The target was a NIF system FeS cluster assembly NifU C-terminal domain-containing protein from Planctomycetota, possibly a single domain of it, with the sequence: MTEEPIERNTGSNELEVRVRDVLELMRPMIQEDDGDIEFVEVTDEGVVRIRFLGACVGCPSSSHTLHQGIERLLKERIKEVTGVEAEI

The starting design was an 82-residue minibinder with the sequence: SDAAEVRVEFLANNFAVDVGDRGEEAYRRLMSALERGDDDAAERVAREFGIAEAVLNFFRRPMERGEREFLEAVLRRYRRLQ

Computed backbone of the complex, before any changes:
């Protein structure tokens, strides 16, 4: 019997699930270029924190484009999202 | 199909970040080069317009007709939202 590490939270837990779901749909295209992204957290203010992995880390122009493209997509699809920050 | 729409929308967002207001010309020239298989021309377009390699690689993948039409509709929407 598996344990439920989650819920009882209605707002922030649901937002995190939605954010992770959308990010998972983006990952295959990023992985085709030997990069990846990892969800870190979403803050109470709606800022999504992510981490770039693999080839994305060493290429500032590609990571900048990906960062801004992810932010645009998340804000469009999830109105609670106010921004995206990349961790190192 | 939600997955396909998200992937196309993600491609459009990344492209729009790189090309800004020059998007219609950049798209036309890039797609023309890719459709005729001219990778050198596609790379020259990418350098001219500042298209990141990750974005160019997304465009190098084959697109079905429906995906291309959806991409173009998304790109028109982003210009309007500017």
């Amino acid at each position: 019997m598996t344990e439920e590490p989650i819920e009882r939270n209605t707002g922030s837990n649901e937002l995190e699930v939605r954010v992770r779901d959308v990010l998972e749909l983006m990952r295959p295209m990023i992985q085709e270029d030997d990069g990846d992204i990892e969800f870190v957290e979403v803050t109470d203010e709606g800022v999504v924190r992510i981490r770039f992995l693999g080839a994305c880390v060493g290429c500032p122009s590609s990571s900048h484009t990906l960062h801004q493209g992810i932010e645009r997509l998340l804000k469009e699809r999830i109105k609670e999202v106010t921004g995206v920050e990349a961790e190192i | 199909s939600d997955a396909a729409e998200v992937r196309v929308e993600f491609l459009a967002n990344n492209f729009a970040v790189d090309v800004g207001d020059r998007g219609e010309e950049a798209y036309r020239r890039l797609m023309s080069a890719l459709e005729r298989g001219d990778d050198d021309a596609a790379e020259r377009v990418a350098r001219e317009f500042g298209i990141a390699e990750a974005v160019l690689n997304f465009f190098r993948r084959p697109m079905e007709r429906g995906e291309r039409e959806f991409l173009e509709a998304v790109l028109r929407r982003y210009r309007r939202l500017q």

The site was a largely helical surface where the target's hydrophobic L25, M26, M29, I30, L66, I70 and L73 were accompanied by polar residues, including E32, D33, T65, R72, E76 and R77. The binder met it mainly through helices 1 and 4. All structures were computed, and every effect on binding is a prediction drawn from them, not a measurement. Each mutant was built from, and compared with, the best design up to that point, called the working design.

The R7L swap in binder helix 1 made the modelled interaction much weaker. R7 had rested against target M29, and the mutant could not be placed reliably on the target. Arginine's reach or charge may have mattered, although its contact with methionine did not explain so large a loss.

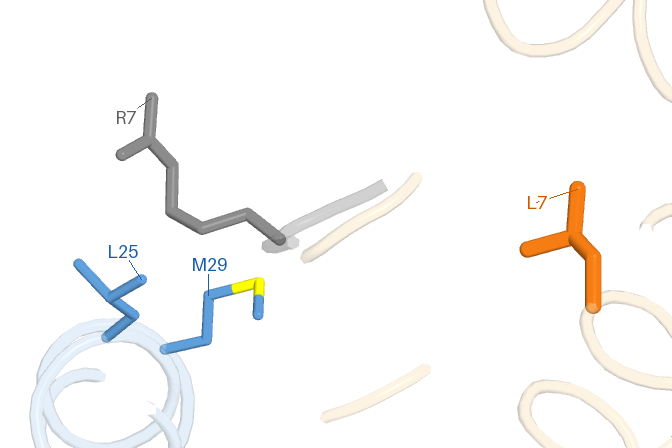
R7L, laid onto the earlier design's pose near target L25 and M29, with the old side chain gray, the new one orange and target residues blue. Each close-up shows one of several predicted models, with close polar atoms joined by dashes; the description keeps to bonds found in a majority of the models.

With N14R, also in helix 1, the predicted interaction became weaker. The compact asparagine had lain against target T65 and L66, whereas the arginine mutant had no dependable binding pose. A long, charged side chain was perhaps harder to accommodate there.

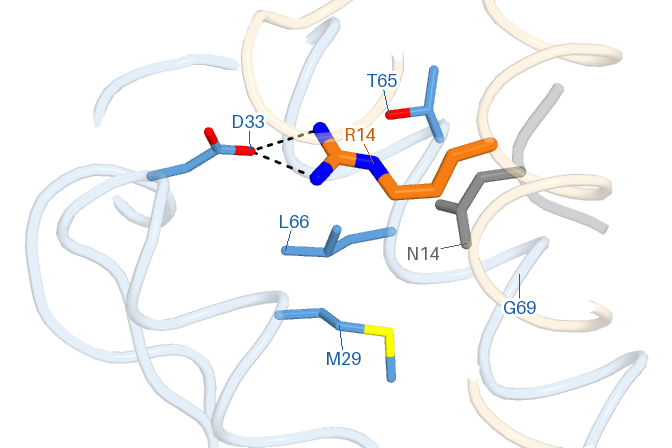
N14R with target M29, D33, T65, L66 and G69.

F58M, in helix 4, gave a much stronger modelled interaction. Phenylalanine had touched target M29 and L66. Methionine kept only M29, but binder A54 now reached target L66 and binder V17 reached target T65. A flexible chain in place of a rigid ring may have let these other residues settle closer. F58M entered the working design.

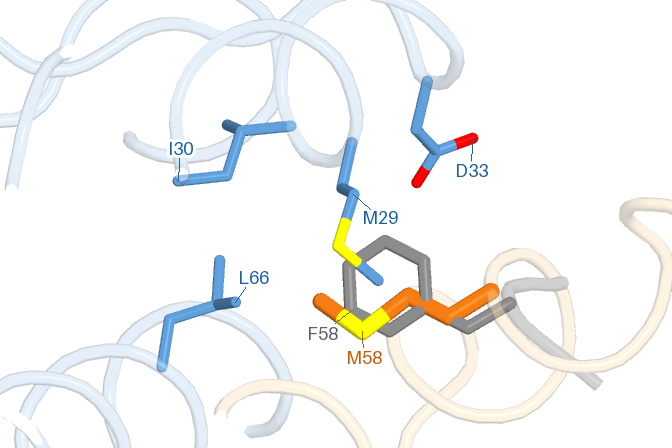
F58M beside target M29, I30, D33 and L66.

At the same position, M58V weakened the computed interaction greatly. Methionine had contacted target M29, but valine yielded no trustworthy pose. Short and branched near the backbone, it probably could not reach as far, suggesting that a smaller side chain was not sufficient in itself.

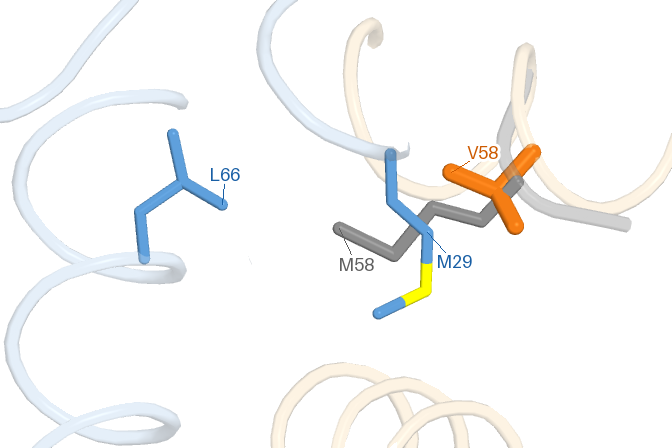
M58V near target M29 and L66.

The modelled interaction was much weaker after V55I in helix 4. Valine had only grazed target T65, and isoleucine pressed against it. Binder V6 gained contact with target R77, but binder A54 left target L66 and binder Y78 lost its hydrogen bond to target E76. The extra methyl group may have shifted the binder on the site.

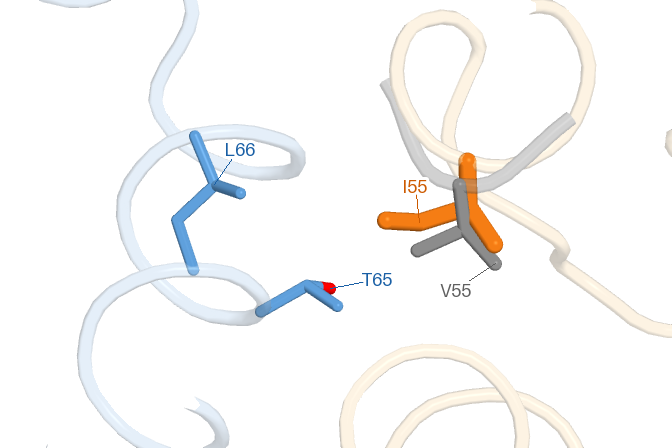
V55I next to target T65 and L66.

F10N, in helix 1, left the predicted interaction far weaker. F10 had been nestled among target M26, M29, I30, L66, G69, I70 and L73, and no reliable pose emerged with asparagine. A small polar amide presumably could neither fill this hydrophobic pocket nor offset the cost of its own burial.

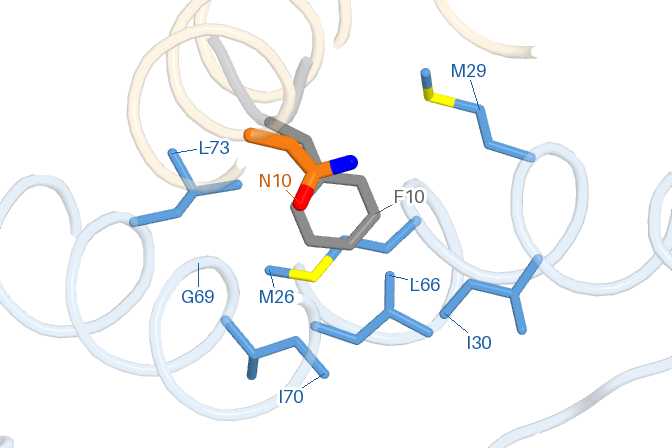
F10N overlaid on the earlier design's pose, among target M26, M29, I30, L66, G69, I70 and L73.

Swapping the same residue for tyrosine, F10Y, made the modelled interaction much weaker. The ring kept most of its contacts but lost target L66, while binder V6 picked up target R77. Tyrosine adds only a hydroxyl, so the pocket appeared to tolerate little extra polarity or length.

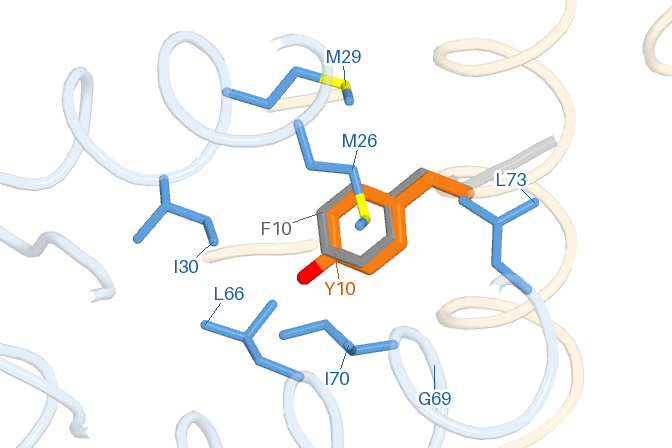
F10Y among target M26, M29, I30, L66, G69, I70 and L73.

Together, N13H and A16S in helix 1 strengthened the modelled interaction. N13 had touched target G69 and R72 and hydrogen-bonded to the latter. Histidine instead lay against target R72 and L73 and hydrogen-bonded to E76, as suits a ring that can both pack and donate a hydrogen bond. Position 16 only brushed target R72 before and after, and binder N57 lost its packing against target D33. Histidine was the more plausible contributor, but the swaps were not tested separately. Both were carried forward.

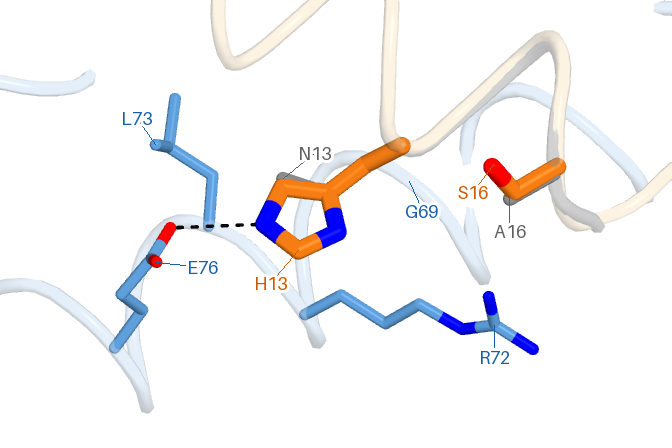
N13H and A16S with target G69, R72, L73 and E76.

A mutant combining E9D and N14Y in helix 1 had a much weaker predicted interaction. Position 9 traded its salt bridge with target R77 for a salt bridge and backbone hydrogen bond with R72, staying near the like-charged E76. Position 14 kept target T65 but lost L66. Although contacts formed elsewhere, binder F10 lost target I30, L66 and I70, suggesting that one or both swaps had partly lifted it from its pocket.

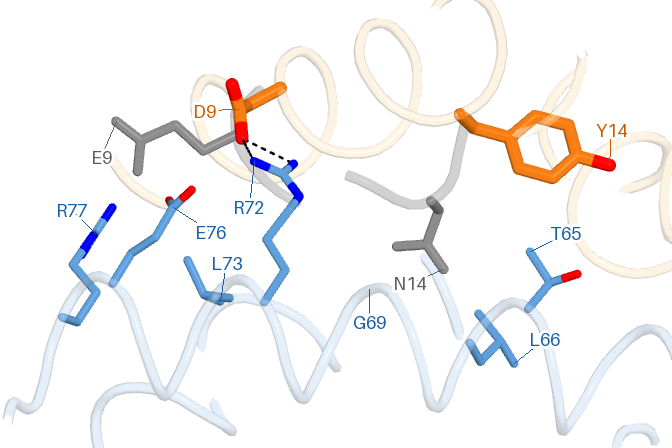
E9D and N14Y with target T65, L66, R72, E76 and R77.

R61L, in helix 4, sharply weakened the computed interaction. The arginine had formed a salt bridge with target E32, which leucine cannot do, and the mutant's placement was uncertain. Charge pairing at this acidic part of the site therefore seemed important.

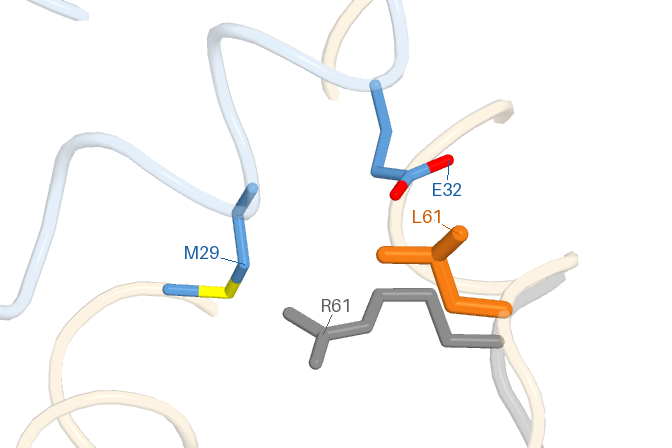
R61L near target M29 and E32.

In a binder loop, A52L made the modelled interaction far weaker. Alanine had touched target S62, whereas leucine met T65. Binder A54 lost its backbone hydrogen bond to target S62 and its contact with L66, and binder N57 lost its hydrogen bond to target D33. The added bulk probably displaced the nearby part of helix 4, outweighing new contacts made by binder V6 and L11.

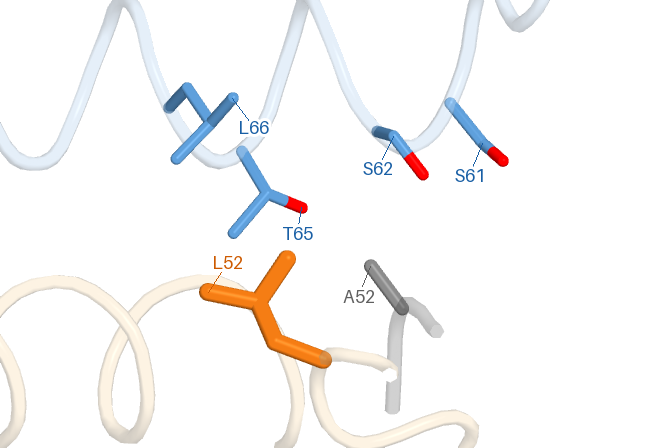
A52L beside target S61, S62, T65 and L66.

L11I, in helix 1, left the predicted interaction essentially unchanged. Leucine had skimmed target M29 and isoleucine made fuller contact, while binder N57 again packed against target D33. These additions brought no evident benefit, and the working design kept L11.

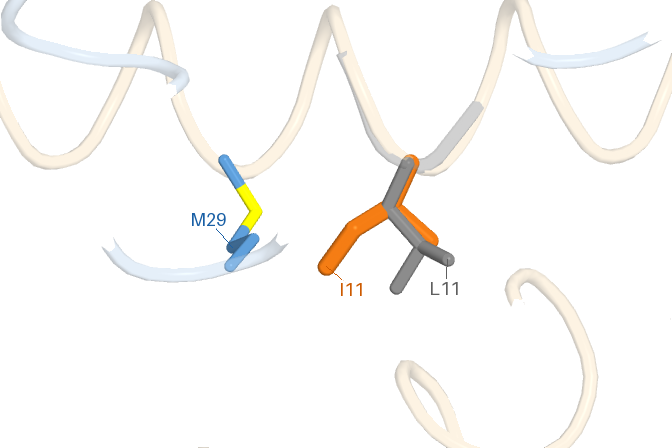
L11I next to target M29.

Pairing N14R in helix 1 with Q82M at the binder's C-terminus produced a much weaker modelled interaction. R14 kept contact with target L66 and hydrogen-bonded to T65 instead of packing against it. However, binder D18 lost its own hydrogen bond to target T65, binder H13 lost its bond to target E76, and binder V17 left target R72. Position 82 made no lasting target contact in either form. Given the earlier N14R result, arginine was the likelier cause, though Q82M could have contributed.

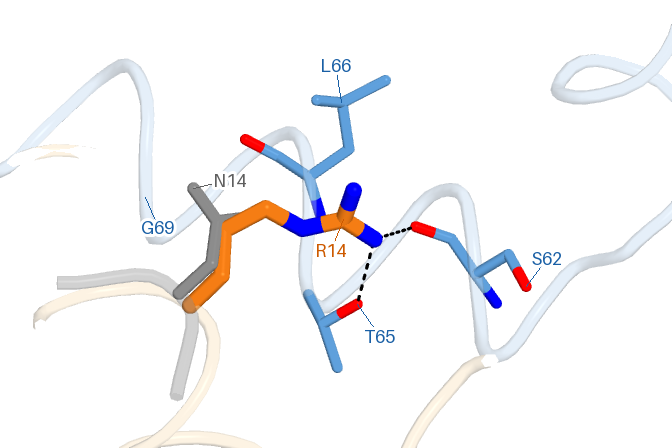
N14R with target S62, T65, L66 and G69.

After A54I in helix 4, the modelled interaction became much stronger. Isoleucine preserved alanine's backbone hydrogen bond to target S62 and its contact with L66, and added packing against I30, D33 and S62. It apparently filled a partly hydrophobic space that alanine had left open. Binder V6, E9 and N57 also gained packing against target R77, L73 and D33, respectively, while binder A52 left target S62 and binder Y78 lost its hydrogen bond to target E76. A54I joined the working design.

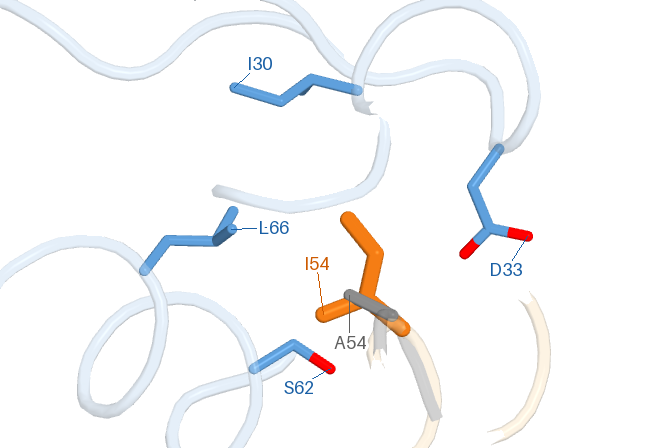
A54I among target I30, D33, S62 and L66.

H13Y, in helix 1, made the computed interaction much weaker. Tyrosine still lay against target R72 and L73 but lacked histidine's hydrogen bond to E76. Binder E9 no longer sat close to that glutamate, yet any relief of repulsion did not compensate. Histidine's size and hydrogen-bond geometry seemed to matter more than simply having a ring.

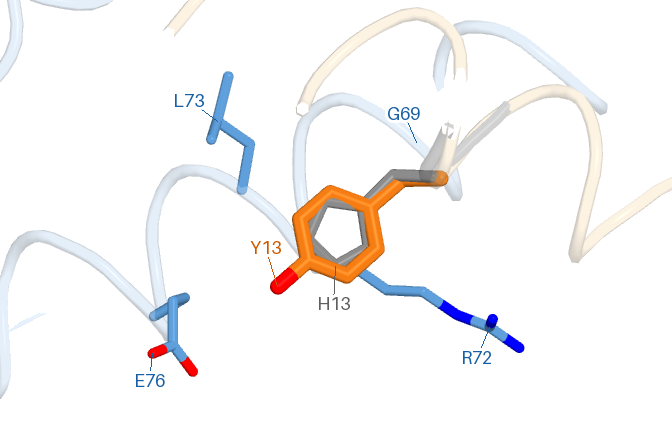
H13Y with target G69, R72, L73 and E76.

The predicted interaction weakened greatly with D18H in helix 1. Both side chains touched and hydrogen-bonded to target T65, so the direct contacts offered no explanation. Elsewhere, binder A52 replaced V17 against target T65, binder R61 replaced R65 in a salt bridge with target E32, and binder I54 lost its backbone hydrogen bond to target S62. The larger ring or the lost charge may have unsettled the wider interface.

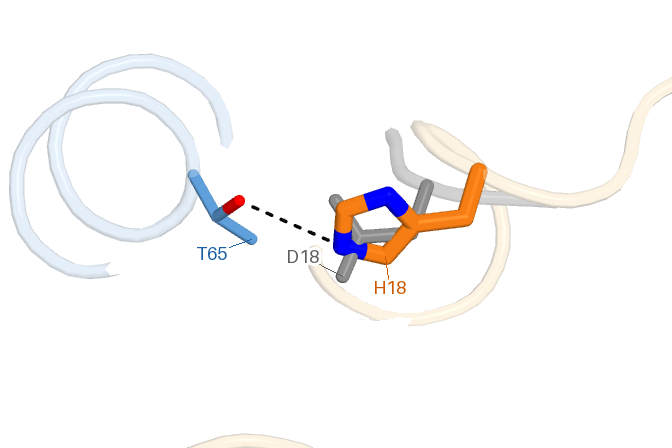
D18H beside target T65.

Near the start of helix 1, E5F gave a far weaker modelled interaction. Glutamate had formed a salt bridge with target R77, whereas phenylalanine found no stable partner on the target. The loss probably reflected giving up a charge pair without gaining packing. The salt bridge from binder R65 to target E32 also disappeared.

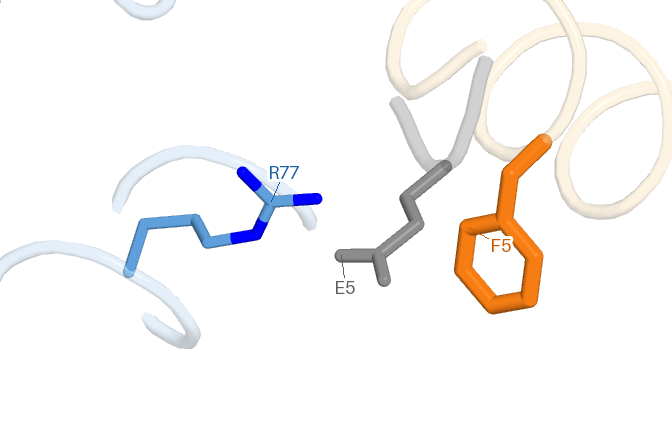
E5F near target R77.

D2I and V6R, made together in helix 1, weakened the computed interaction severely. D2 had only brushed target L25 and R77, while V6 had packed against both. The mutant could not be positioned with confidence. Placing arginine beside a target leucine and another positive charge was a plausible cause, but the effects of the swaps could not be separated.

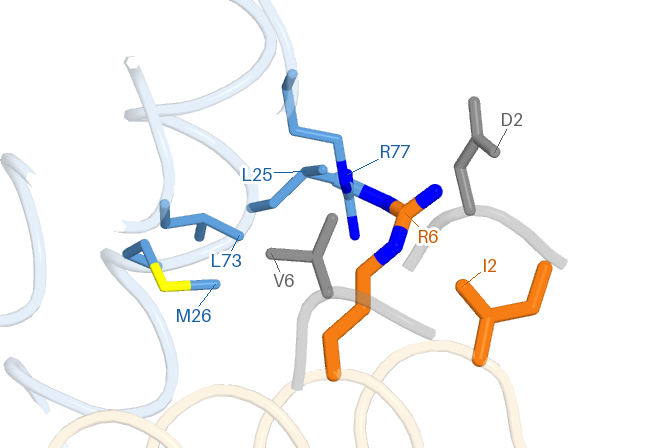
D2I and V6R with target L25, M26, L73 and R77.

With R7I and F10H in helix 1, the modelled interaction was much weaker. R7 had contacted target M29 and F10 had filled the hydrophobic pocket, but the mutant gave no credible pose. Histidine's smaller, more polar ring probably suited that pocket poorly. Either swap could have been responsible, since each position had already been sensitive on its own.

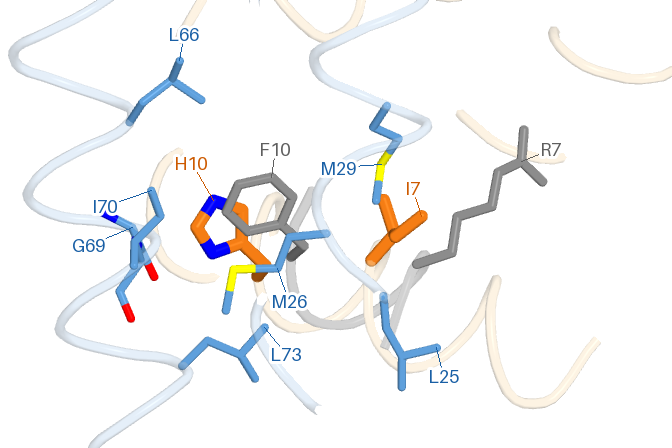
R7I and F10H laid onto the earlier design's pose, with target L25, M26, M29, L66, G69, I70 and L73.

The best design overall carried N13H, A16S, A54I and F58M. Its predicted interaction was much stronger than that of the starting design, and its interface was modelled with confidence. Its sequence was: SDAAEVRVEFLAHNFSVDVGDRGEEAYRRLMSALERGDDDAAERVAREFGIAEIVLNMFRRPMERGEREFLEAVLRRYRRLQ

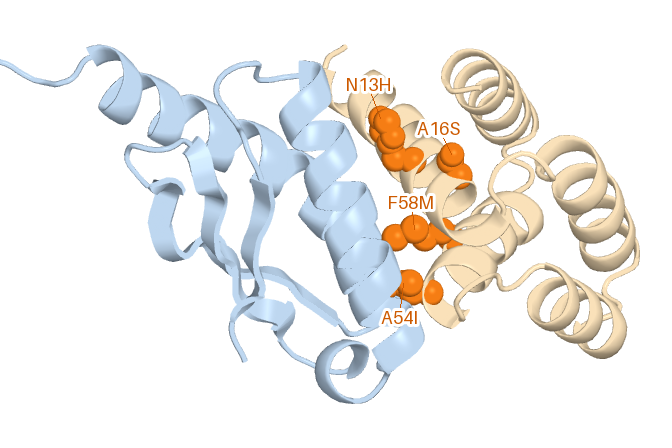
The whole final complex, with the target pale blue, the binder pale orange and the side chains that differ from the start as orange spheres.

Taken together, the predictions favored a binder that fitted the target's hydrophobic surface closely. Phenylalanine at binder position 10 filled the pocket lined by target M26, M29, I30, L66, I70 and L73. In helix 4, the preferred side chains were a bulky aliphatic isoleucine at 54, against target I30 and L66, and a long, flexible methionine at 58, against target M29. Binder V6 and R7 extended the packing over target L25 and M29.

Around this core, the predictions favored complementary charges and well-placed hydrogen bonds. Acidic binder residues at 5 and 9 faced target R77, arginines at binder 61 and 65 faced target E32 and D33, and binder R77 paired with target E76. Binder H13, introduced alongside S16, hydrogen-bonded to target E76, and binder N57 did so to target D33. Compact polar residues, binder N14 and D18, suited the surface at target T65.

The models disfavored polar groups at binder position 10, larger side chains at 14, 18, 52 and 55, tyrosine at 13, valine or phenylalanine at 58, and hydrophobic replacements for the charged residues at 5, 7 and 61. A new local contact was not enough to strengthen the predicted interaction, and had to be weighed against the packing and hydrogen bonds lost elsewhere.